Sequence changes in a minibinder designed against a BolA family protein

The starting design was a helical minibinder of 92 residues, modelled with its fourth helix lying against the helices and a strand of a bacterial BolA family transcriptional regulator. All structures and binding outcomes described here came from a structure prediction model, and none was measured.

Target sequence: MSLIDEYKNRIQSSLSPTFLEVVDGSASHRGHAGAQNAGPISHLGIRIKAEALQGLLPVAQHQKIYALFADELASGAIHALQIEVLSG

Starting binder sequence: SEAEREGKRLLRRFVRAVKRGDEERARRVLREILRFFRENPNPEYEWAIEVIRRALSMPSIPAGILSMIIEVLILVLLPPEEVKRAVKEVFQ

Structure prediction before any mutation:
Amino acid sequence: MSLIDEYKNRIQSSLSPTFLEVVDGSASHRGHAGAQNAGPISHLGIRIKAEALQGLLPVAQHQKIYALFADELASGAIHALQIEVLSG
Amino acid sequence: SEAEREGKRLLRRFVRAVKRGDEERARRVLREILRFFRENPNPEYEWAIEVIRRALSMPSIPAGILSMIIEVLILVLLPPEEVKRAVKEVFQ
């Protein structure tokens, strides 16, 4: 099971999304000065639609998703986590 | 409004400091942003304040935390119609 699959499973277990795309963006950001000490996926992209996020302000939606990756953000394993919450 | 313009100016200064790798300046701007939030109270700022305070307590702020702060600040300081473009411009 890949690390991307592990991250997908983590999101699915917590938020039960009706749409979920998780993308390894590390290759597109190769050469960032802060990439040393990064985990295998230094740049993670998430596009998500979930009933649990409907009705929340955008900052609250992002808060719920960032909470799932708090350890990786704090340790430096993930250098950037870009989130798009889809409407509808 | 004058508050909206100031918030945008602070956001731009923070992003510039982060992209330059200037952590000392990034920290100074974060303290100015906390003052801005104190002077312009809004319930939407509460999590941003917590994230910033936590970052400032760290001896070194990881890149992922700086990136998260940028996204959070975009969401709370910019009008909704500007958010998607700002995220793309910063994280392209």
């Amino acid at each position: 099971m890949s690390l991307i699959d592990e991250y997908k499973n983590r999101i699915q277990s917590s938020l039960s999304p009706t749409f979920l795309e998780v993308v390894d963006g590390s290759a597109s950001h190769r050469g960032h000065a802060g990439a040393q000490n990064a985990g295998p996926i230094s740049h993670l992209g998430i596009r998500i639609k979930a009933e649990a996020l409907q009705g929340l302000l955008p900052v609250a939606q992002h808060q719920k998703i960032y909470a799932l990756f708090a350890d990786e953000l704090a340790s430096g394993a993930i250098h950037a986590l870009q989130i798009e919450v889809l409407s509808g | 409004s004058e508050a909206e313009r100031e918030g945008k100016r602070l956001l731009r200064r923070f992003v510039r400091a982060v992209k330059r790798g200037d952590e000392e300046r990034a920290r100074r701007v974060l303290r100015e942003i906390l003052r801005f939030f104190r002077e312009n109270p809004n319930p939407e700022y509460e999590w941003a304040i917590e994230v910033i305070r936590r970052a400032l307590s760290m001896p070194s702020i990881p890149a992922g935390i700086l990136s998260m702060i940028i996204e959070v600040l975009i969401l709370v300081l910019l009008p909704p119609e500007e958010v998607k473009r700002a995220v793309k411009e910063v994280f392209q």

Around the beginning of binder helix 4, Pro62 and Ile65 rested on target Ala74, with Ile65 also reaching target Leu73. Binder Ala63 lay against target His79, and the backbone of binder Gly64 hydrogen-bonded to the backbone of that histidine. Further along the helix, Ser67 met target Ala80, Met68 met target Tyr66, and Glu71 hydrogen-bonded to target Tyr66 and the backbone of target Ile83. Binder Leu75 covered target Pro58, Val59 and His62, and binder Val76 also touched that valine.

From binder helix 3, Glu44 contacted target Leu57, and Trp47 spread across target Val59, His62, Gln63 and Tyr66. From helix 5, Lys84 formed a salt bridge with target Glu84, Val87 touched target Gln82, and the Phe91 backbone hydrogen-bonded to target His29. Each round mutated the best design so far, called the parent sequence.

Round 1 changed binder Val72 to Pro and Val76 to Arg, and the variant was a far poorer predicted binder. Both helix 4 valines had faced target Val59, Val72 only marginally, and the variant could not be placed reliably on the target. Proline may have disrupted the helix, and arginine would have brought charge to a nonpolar contact, but this round did not separate their effects.

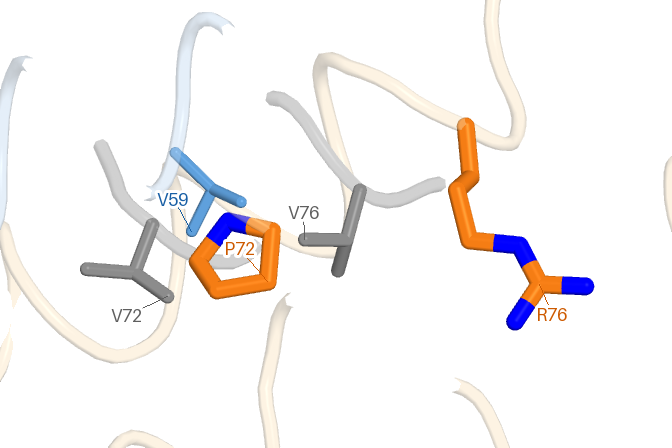
Val72 to Pro and Val76 to Arg near target Val59, overlaid on the parent's pose, with old side chains in gray, new ones in orange and target residues in blue. Dashes in these pictures mark polar contacts in a single prediction; some don't hold up in repeat predictions, and the text doesn't count them.

In round 2, binder Leu75 to Phe was predicted to impair binding severely. Leucine had fitted against target Pro58, Val59 and His62, whereas phenylalanine gave no dependable complex. Both are hydrophobic, so the rigid, larger ring was probably a poor match for the shape of this patch.

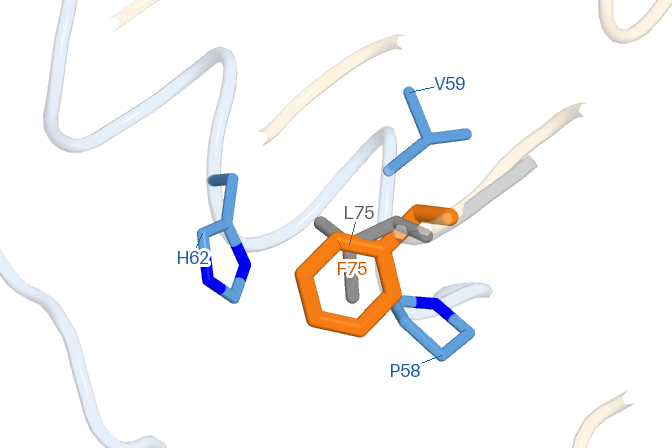
Leu75 to Phe beside target Pro58, Val59 and His62.

Round 3 mutated the binder's C-terminal Gln92 to Leu, and the design ranked lower. Neither side chain made a lasting contact with the target, so the contacts did not explain the loss.

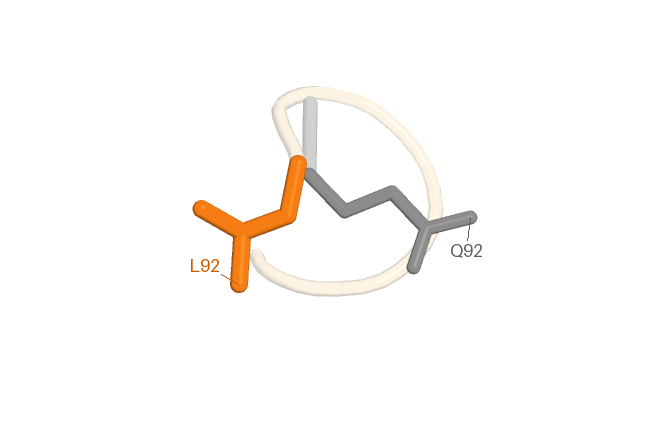
Gln92 to Leu, with no target residue near enough to be drawn.

Round 4 combined binder Met68 to Arg with Val76 to Ala and produced a large predicted loss. The original residues had touched target Tyr66 and Val59, respectively, and the variant's position on the target was uncertain. A partly buried charge at position 68, reduced nonpolar contact at position 76, or both could have been responsible.

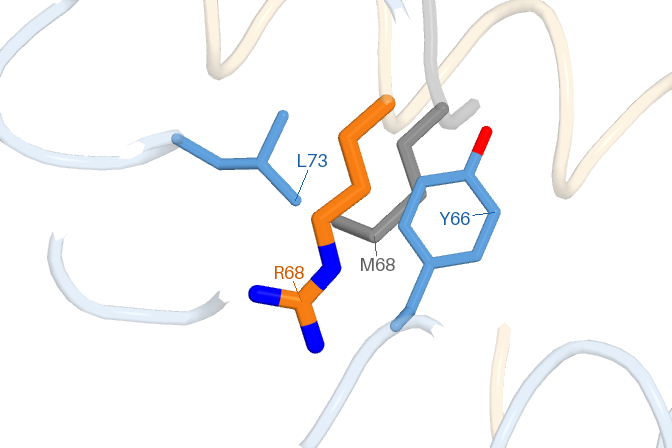
Met68 to Arg with target Tyr66 and Leu73.

Round 5 tested binder Val72 to Pro alone, which ranked far lower than the parent sequence. The valine had only grazed target Val59, yet its replacement left no convincing binding mode. Proline lacks the amide hydrogen needed for helical hydrogen bonding, so distortion of helix 4 was the likely cause. This mutation could by itself have accounted for round 1.

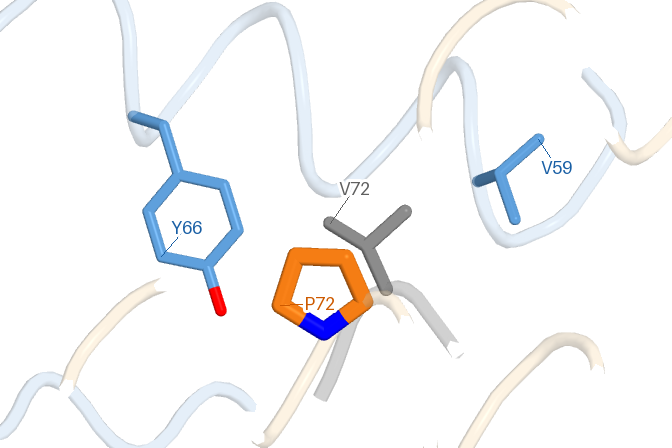
Val72 to Pro near target Val59 and Tyr66.

With Gly64 to Ile in round 6, the design was expected to be a much weaker binder. Glycine had allowed a backbone hydrogen bond to target His79, and no reliable arrangement emerged with isoleucine. A branched side chain probably could not fit where the chains approached so closely.

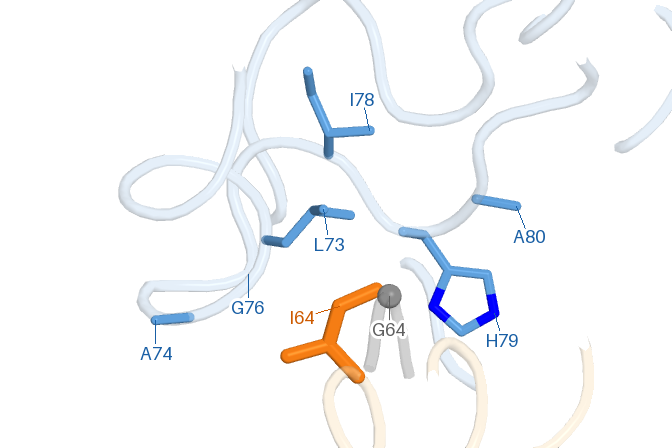
Gly64 to Ile among target Leu73, Ala74, Ile78 and His79.

In round 7, binder Glu71 to Leu was predicted to impair binding greatly. Leucine lay against target His62 and Tyr66 but could not reproduce the hydrogen bonds to target Tyr66 and the Ile83 backbone. Binder Lys84 lost its salt bridge and binder Val87 left target Gln82, although binder Ser67 gained a hydrogen bond to the target His79 backbone. Nonpolar contact apparently could not replace the polar anchoring of glutamate.

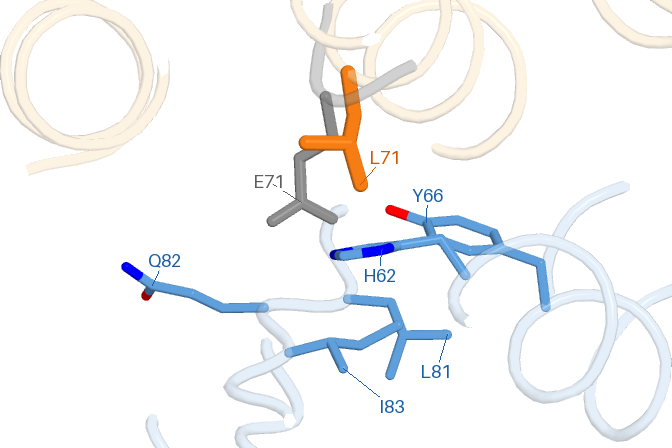
Glu71 to Leu with target His62, Tyr66, Gln82 and Ile83.

Round 8 changed binder Pro62 to Glu and Leu75 to Arg, giving a far poorer predicted binder. The proline had touched target Ala74 and the leucine had covered the patch around target Val59, but the variant had no well-defined placement. Charge on that largely nonpolar patch was a plausible cause, as was loosening of the loop before helix 4.

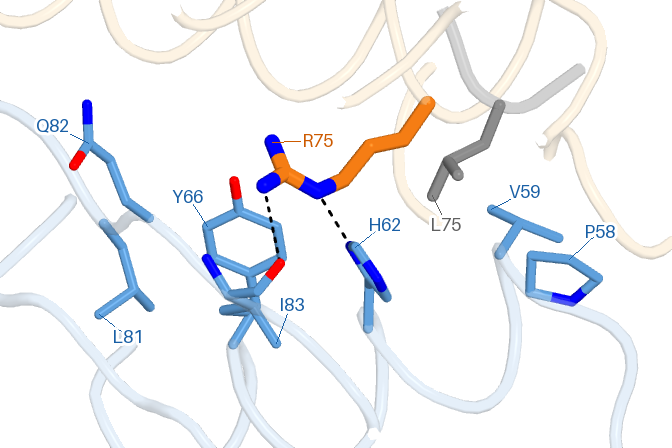
Leu75 to Arg near target Pro58, Val59, His62 and Tyr66.

Binder Ala63 to Tyr, in round 9, ranked lower. Tyrosine still lay against target His79, but binder Gly64 lost its backbone hydrogen bond to that residue and binder Ser67 lost contact with target Ala80. The bulky ring may have eased this end of the helix away from the target.

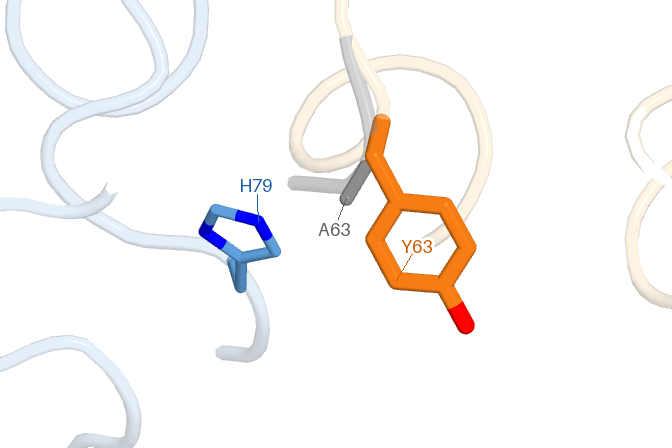
Ala63 to Tyr beside target His79.

Round 10 paired binder Glu71 to Met with Val76 to Phe, and the predicted loss was large. No trustworthy complex was obtained. Methionine, like leucine earlier, could not supply the glutamate's hydrogen bonds, while phenylalanine may have crowded target Val59. Their separate contributions remained unknown.

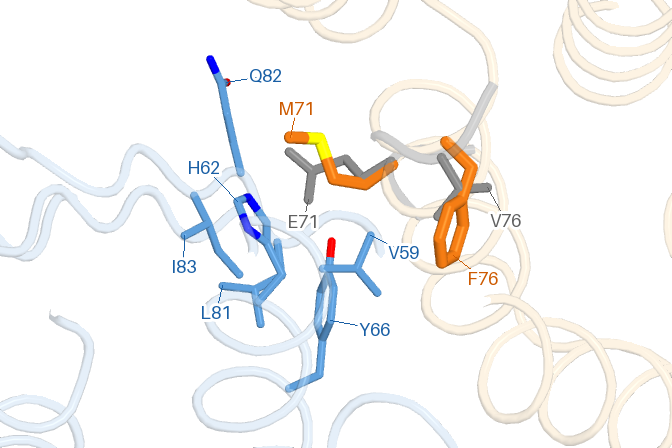
Glu71 to Met and Val76 to Phe with target Val59, His62, Tyr66 and Ile83.

In round 11, binder Gly64 to Pro ranked far lower, leaving the starting design as the parent sequence. The variant found no reliable position on the target. Proline adds bulk and removes the backbone amide hydrogen, either of which could have disturbed the close approach to target His79.

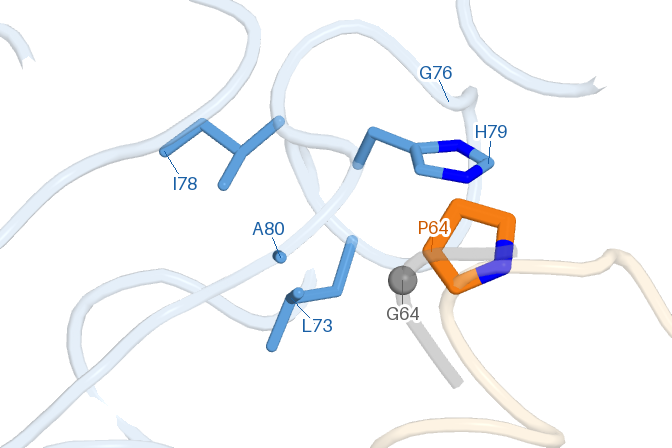
Gly64 to Pro among target Leu73, Ile78, His79 and Ala80.

Round 12 changed binder Phe37 to Met and Ala63 to Gln, which together were predicted to improve binding and were carried forward. Position 37, in helix 2, had no persistent target contact before or after. Gln63 kept the contact with target His79, and binder Ser67 gained a hydrogen bond to that residue's backbone. A flexible, polar side chain may have suited the histidine better than tyrosine had, but an effect of Met37 within the binder could not be excluded.

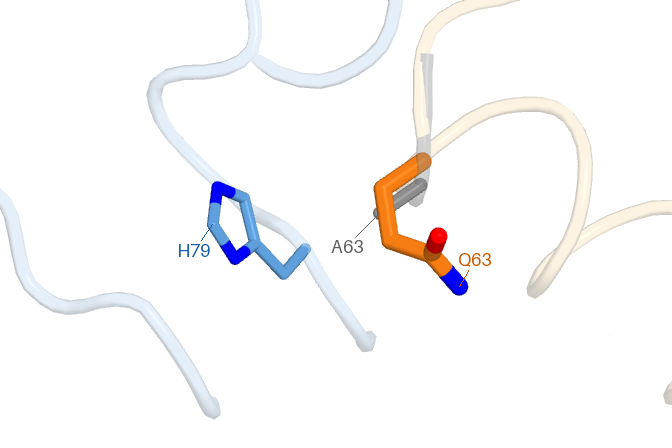
Ala63 to Gln beside target His79.

In round 13, Met68 to Gln gave a better predicted binder, which became the parent sequence. Glutamine rested on target Tyr66 as methionine had. Binder Glu71 regained packing against that tyrosine, and binder Leu75 regained target Val59 while losing target Pro58. Glutamine offers similar reach with a neutral, polar end, which may have suited the tyrosine's surroundings, although these small shifts did not clearly explain the gain.

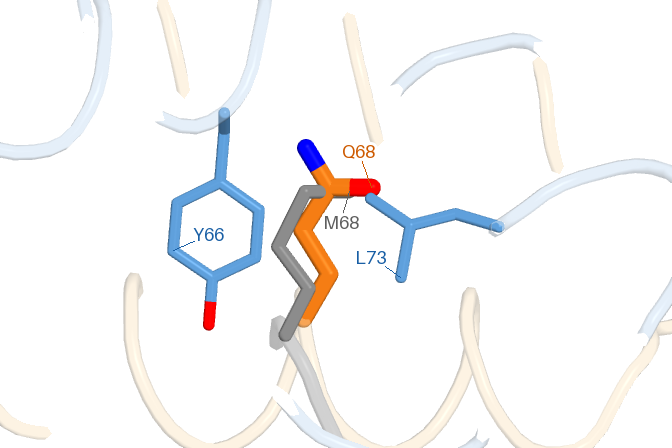
Met68 to Gln with target Tyr66 and Leu73.

Round 14 mutated binder Val87 to Lys, a predicted gain that was also retained. In the parent sequence, this helix 5 valine no longer held a steady target contact. Lysine hydrogen-bonded to target His62 and the backbone of target Ile83, suggesting that its length and terminal amino group reached polar partners unavailable to valine.

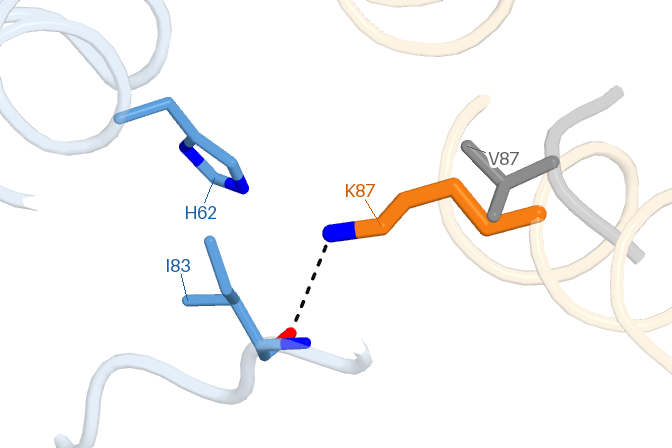
Val87 to Lys with target His62 and Ile83.

Binder Arg54 to Lys, in round 15, left predicted binding essentially unchanged and was not kept. The helix 3 arginine had made no consistent target contact, and lysine only brushed target Ala74. This fitted a charge-preserving exchange at the edge of the interface.

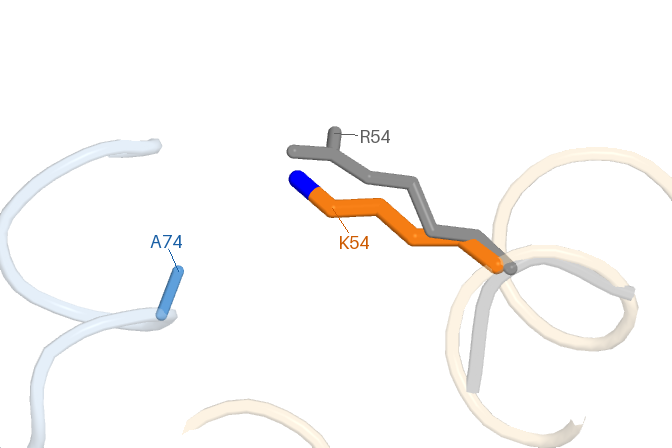
Arg54 to Lys near target Ala74.

In round 16, binder Gln68 to Asn ranked about level with the parent sequence, which kept its glutamine. The shorter amide still lay against target Tyr66, so the position appeared to tolerate a modest difference in length between neutral, polar side chains.

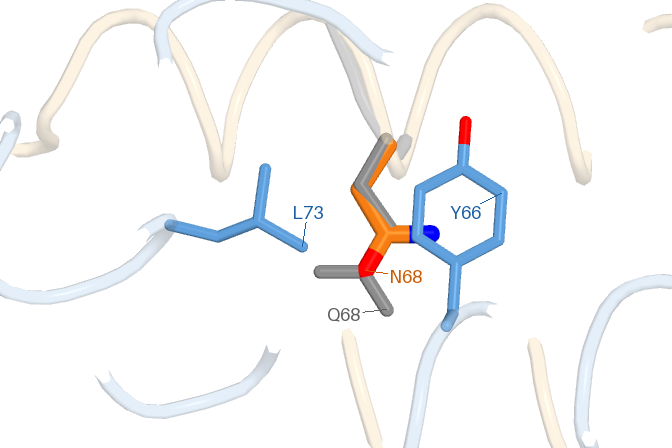
Gln68 to Asn with target Tyr66 and Leu73.

Round 17 combined binder Gly64 to Ala with Ile65 to Asp, and the variant was expected to be a much weaker binder. Glycine had by then only skimmed target Leu73, Ile78 and His79, and alanine made fuller contact with Leu73 and His79. Aspartate, however, lost the isoleucine's hold on target Leu73 and Ala74. Binder Pro62 also left target Ala74, and binder Ser67 lost its hydrogen bond to target His79. Charge facing a nonpolar patch was a likely cause, though alanine may also have displaced the helix.

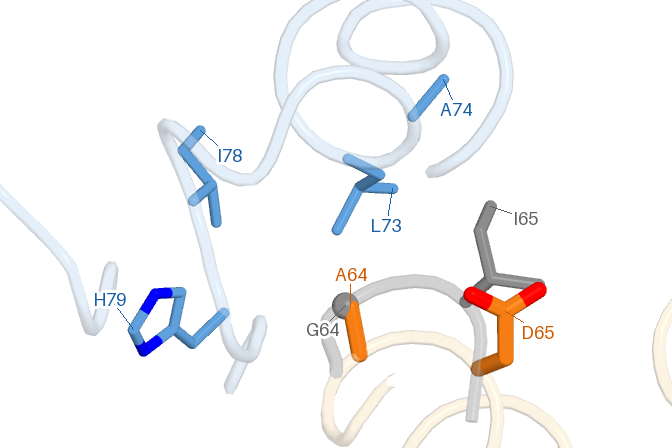
Gly64 to Ala and Ile65 to Asp with target Leu73, Ala74, Ile78 and His79.

The best design was the one from round 14, carrying Phe37 to Met, Ala63 to Gln, Met68 to Gln and Val87 to Lys. It ranked far higher than the starting design, and its interface was predicted with confidence.

Final binder sequence: SEAEREGKRLLRRFVRAVKRGDEERARRVLREILRFMRENPNPEYEWAIEVIRRALSMPSIPQGILSQIIEVLILVLLPPEEVKRAKKEVFQ

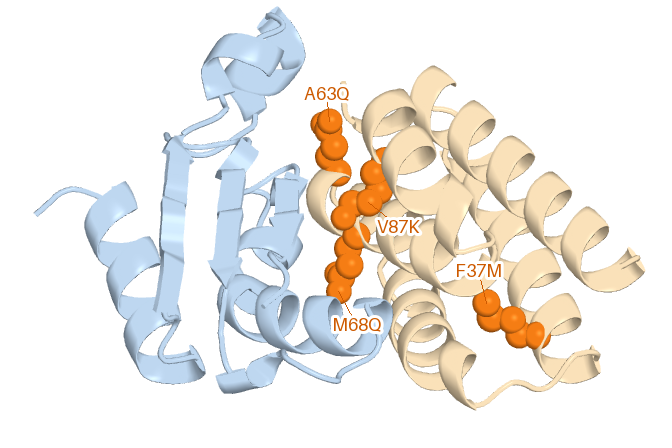
The final complex, with the target in pale blue, the binder in pale orange and the side chains that differ from the start as orange spheres.

Overall, the predictions favored an unbroken binder helix 4 with nonpolar contacts at both ends: Ile65 against target Leu73 and Ala74, and Leu75 and Val76 around target Pro58 and Val59. Binder Trp47 provided a broad aromatic contact alongside, although it was never varied. Elsewhere, polar side chains were favored. In the final model, binder Glu71 hydrogen-bonded to target His62 and Tyr66, binder Lys87 reached target His62 and the Ile83 backbone, and a neutral amide at binder position 68 lay against target Tyr66. Binder Gln63 hydrogen-bonded to target His79, though its benefit was seen only together with Met37.

The predictions favored keeping glycine at binder position 64 and avoiding proline at 64 or 72, aromatic rings at 63 or 75, and nonpolar replacements for Glu71. Charged residues at binder positions 62, 65, 68, 75 and 76 appeared only in double mutants, all with large predicted losses, so the case for avoiding each was suggestive rather than established.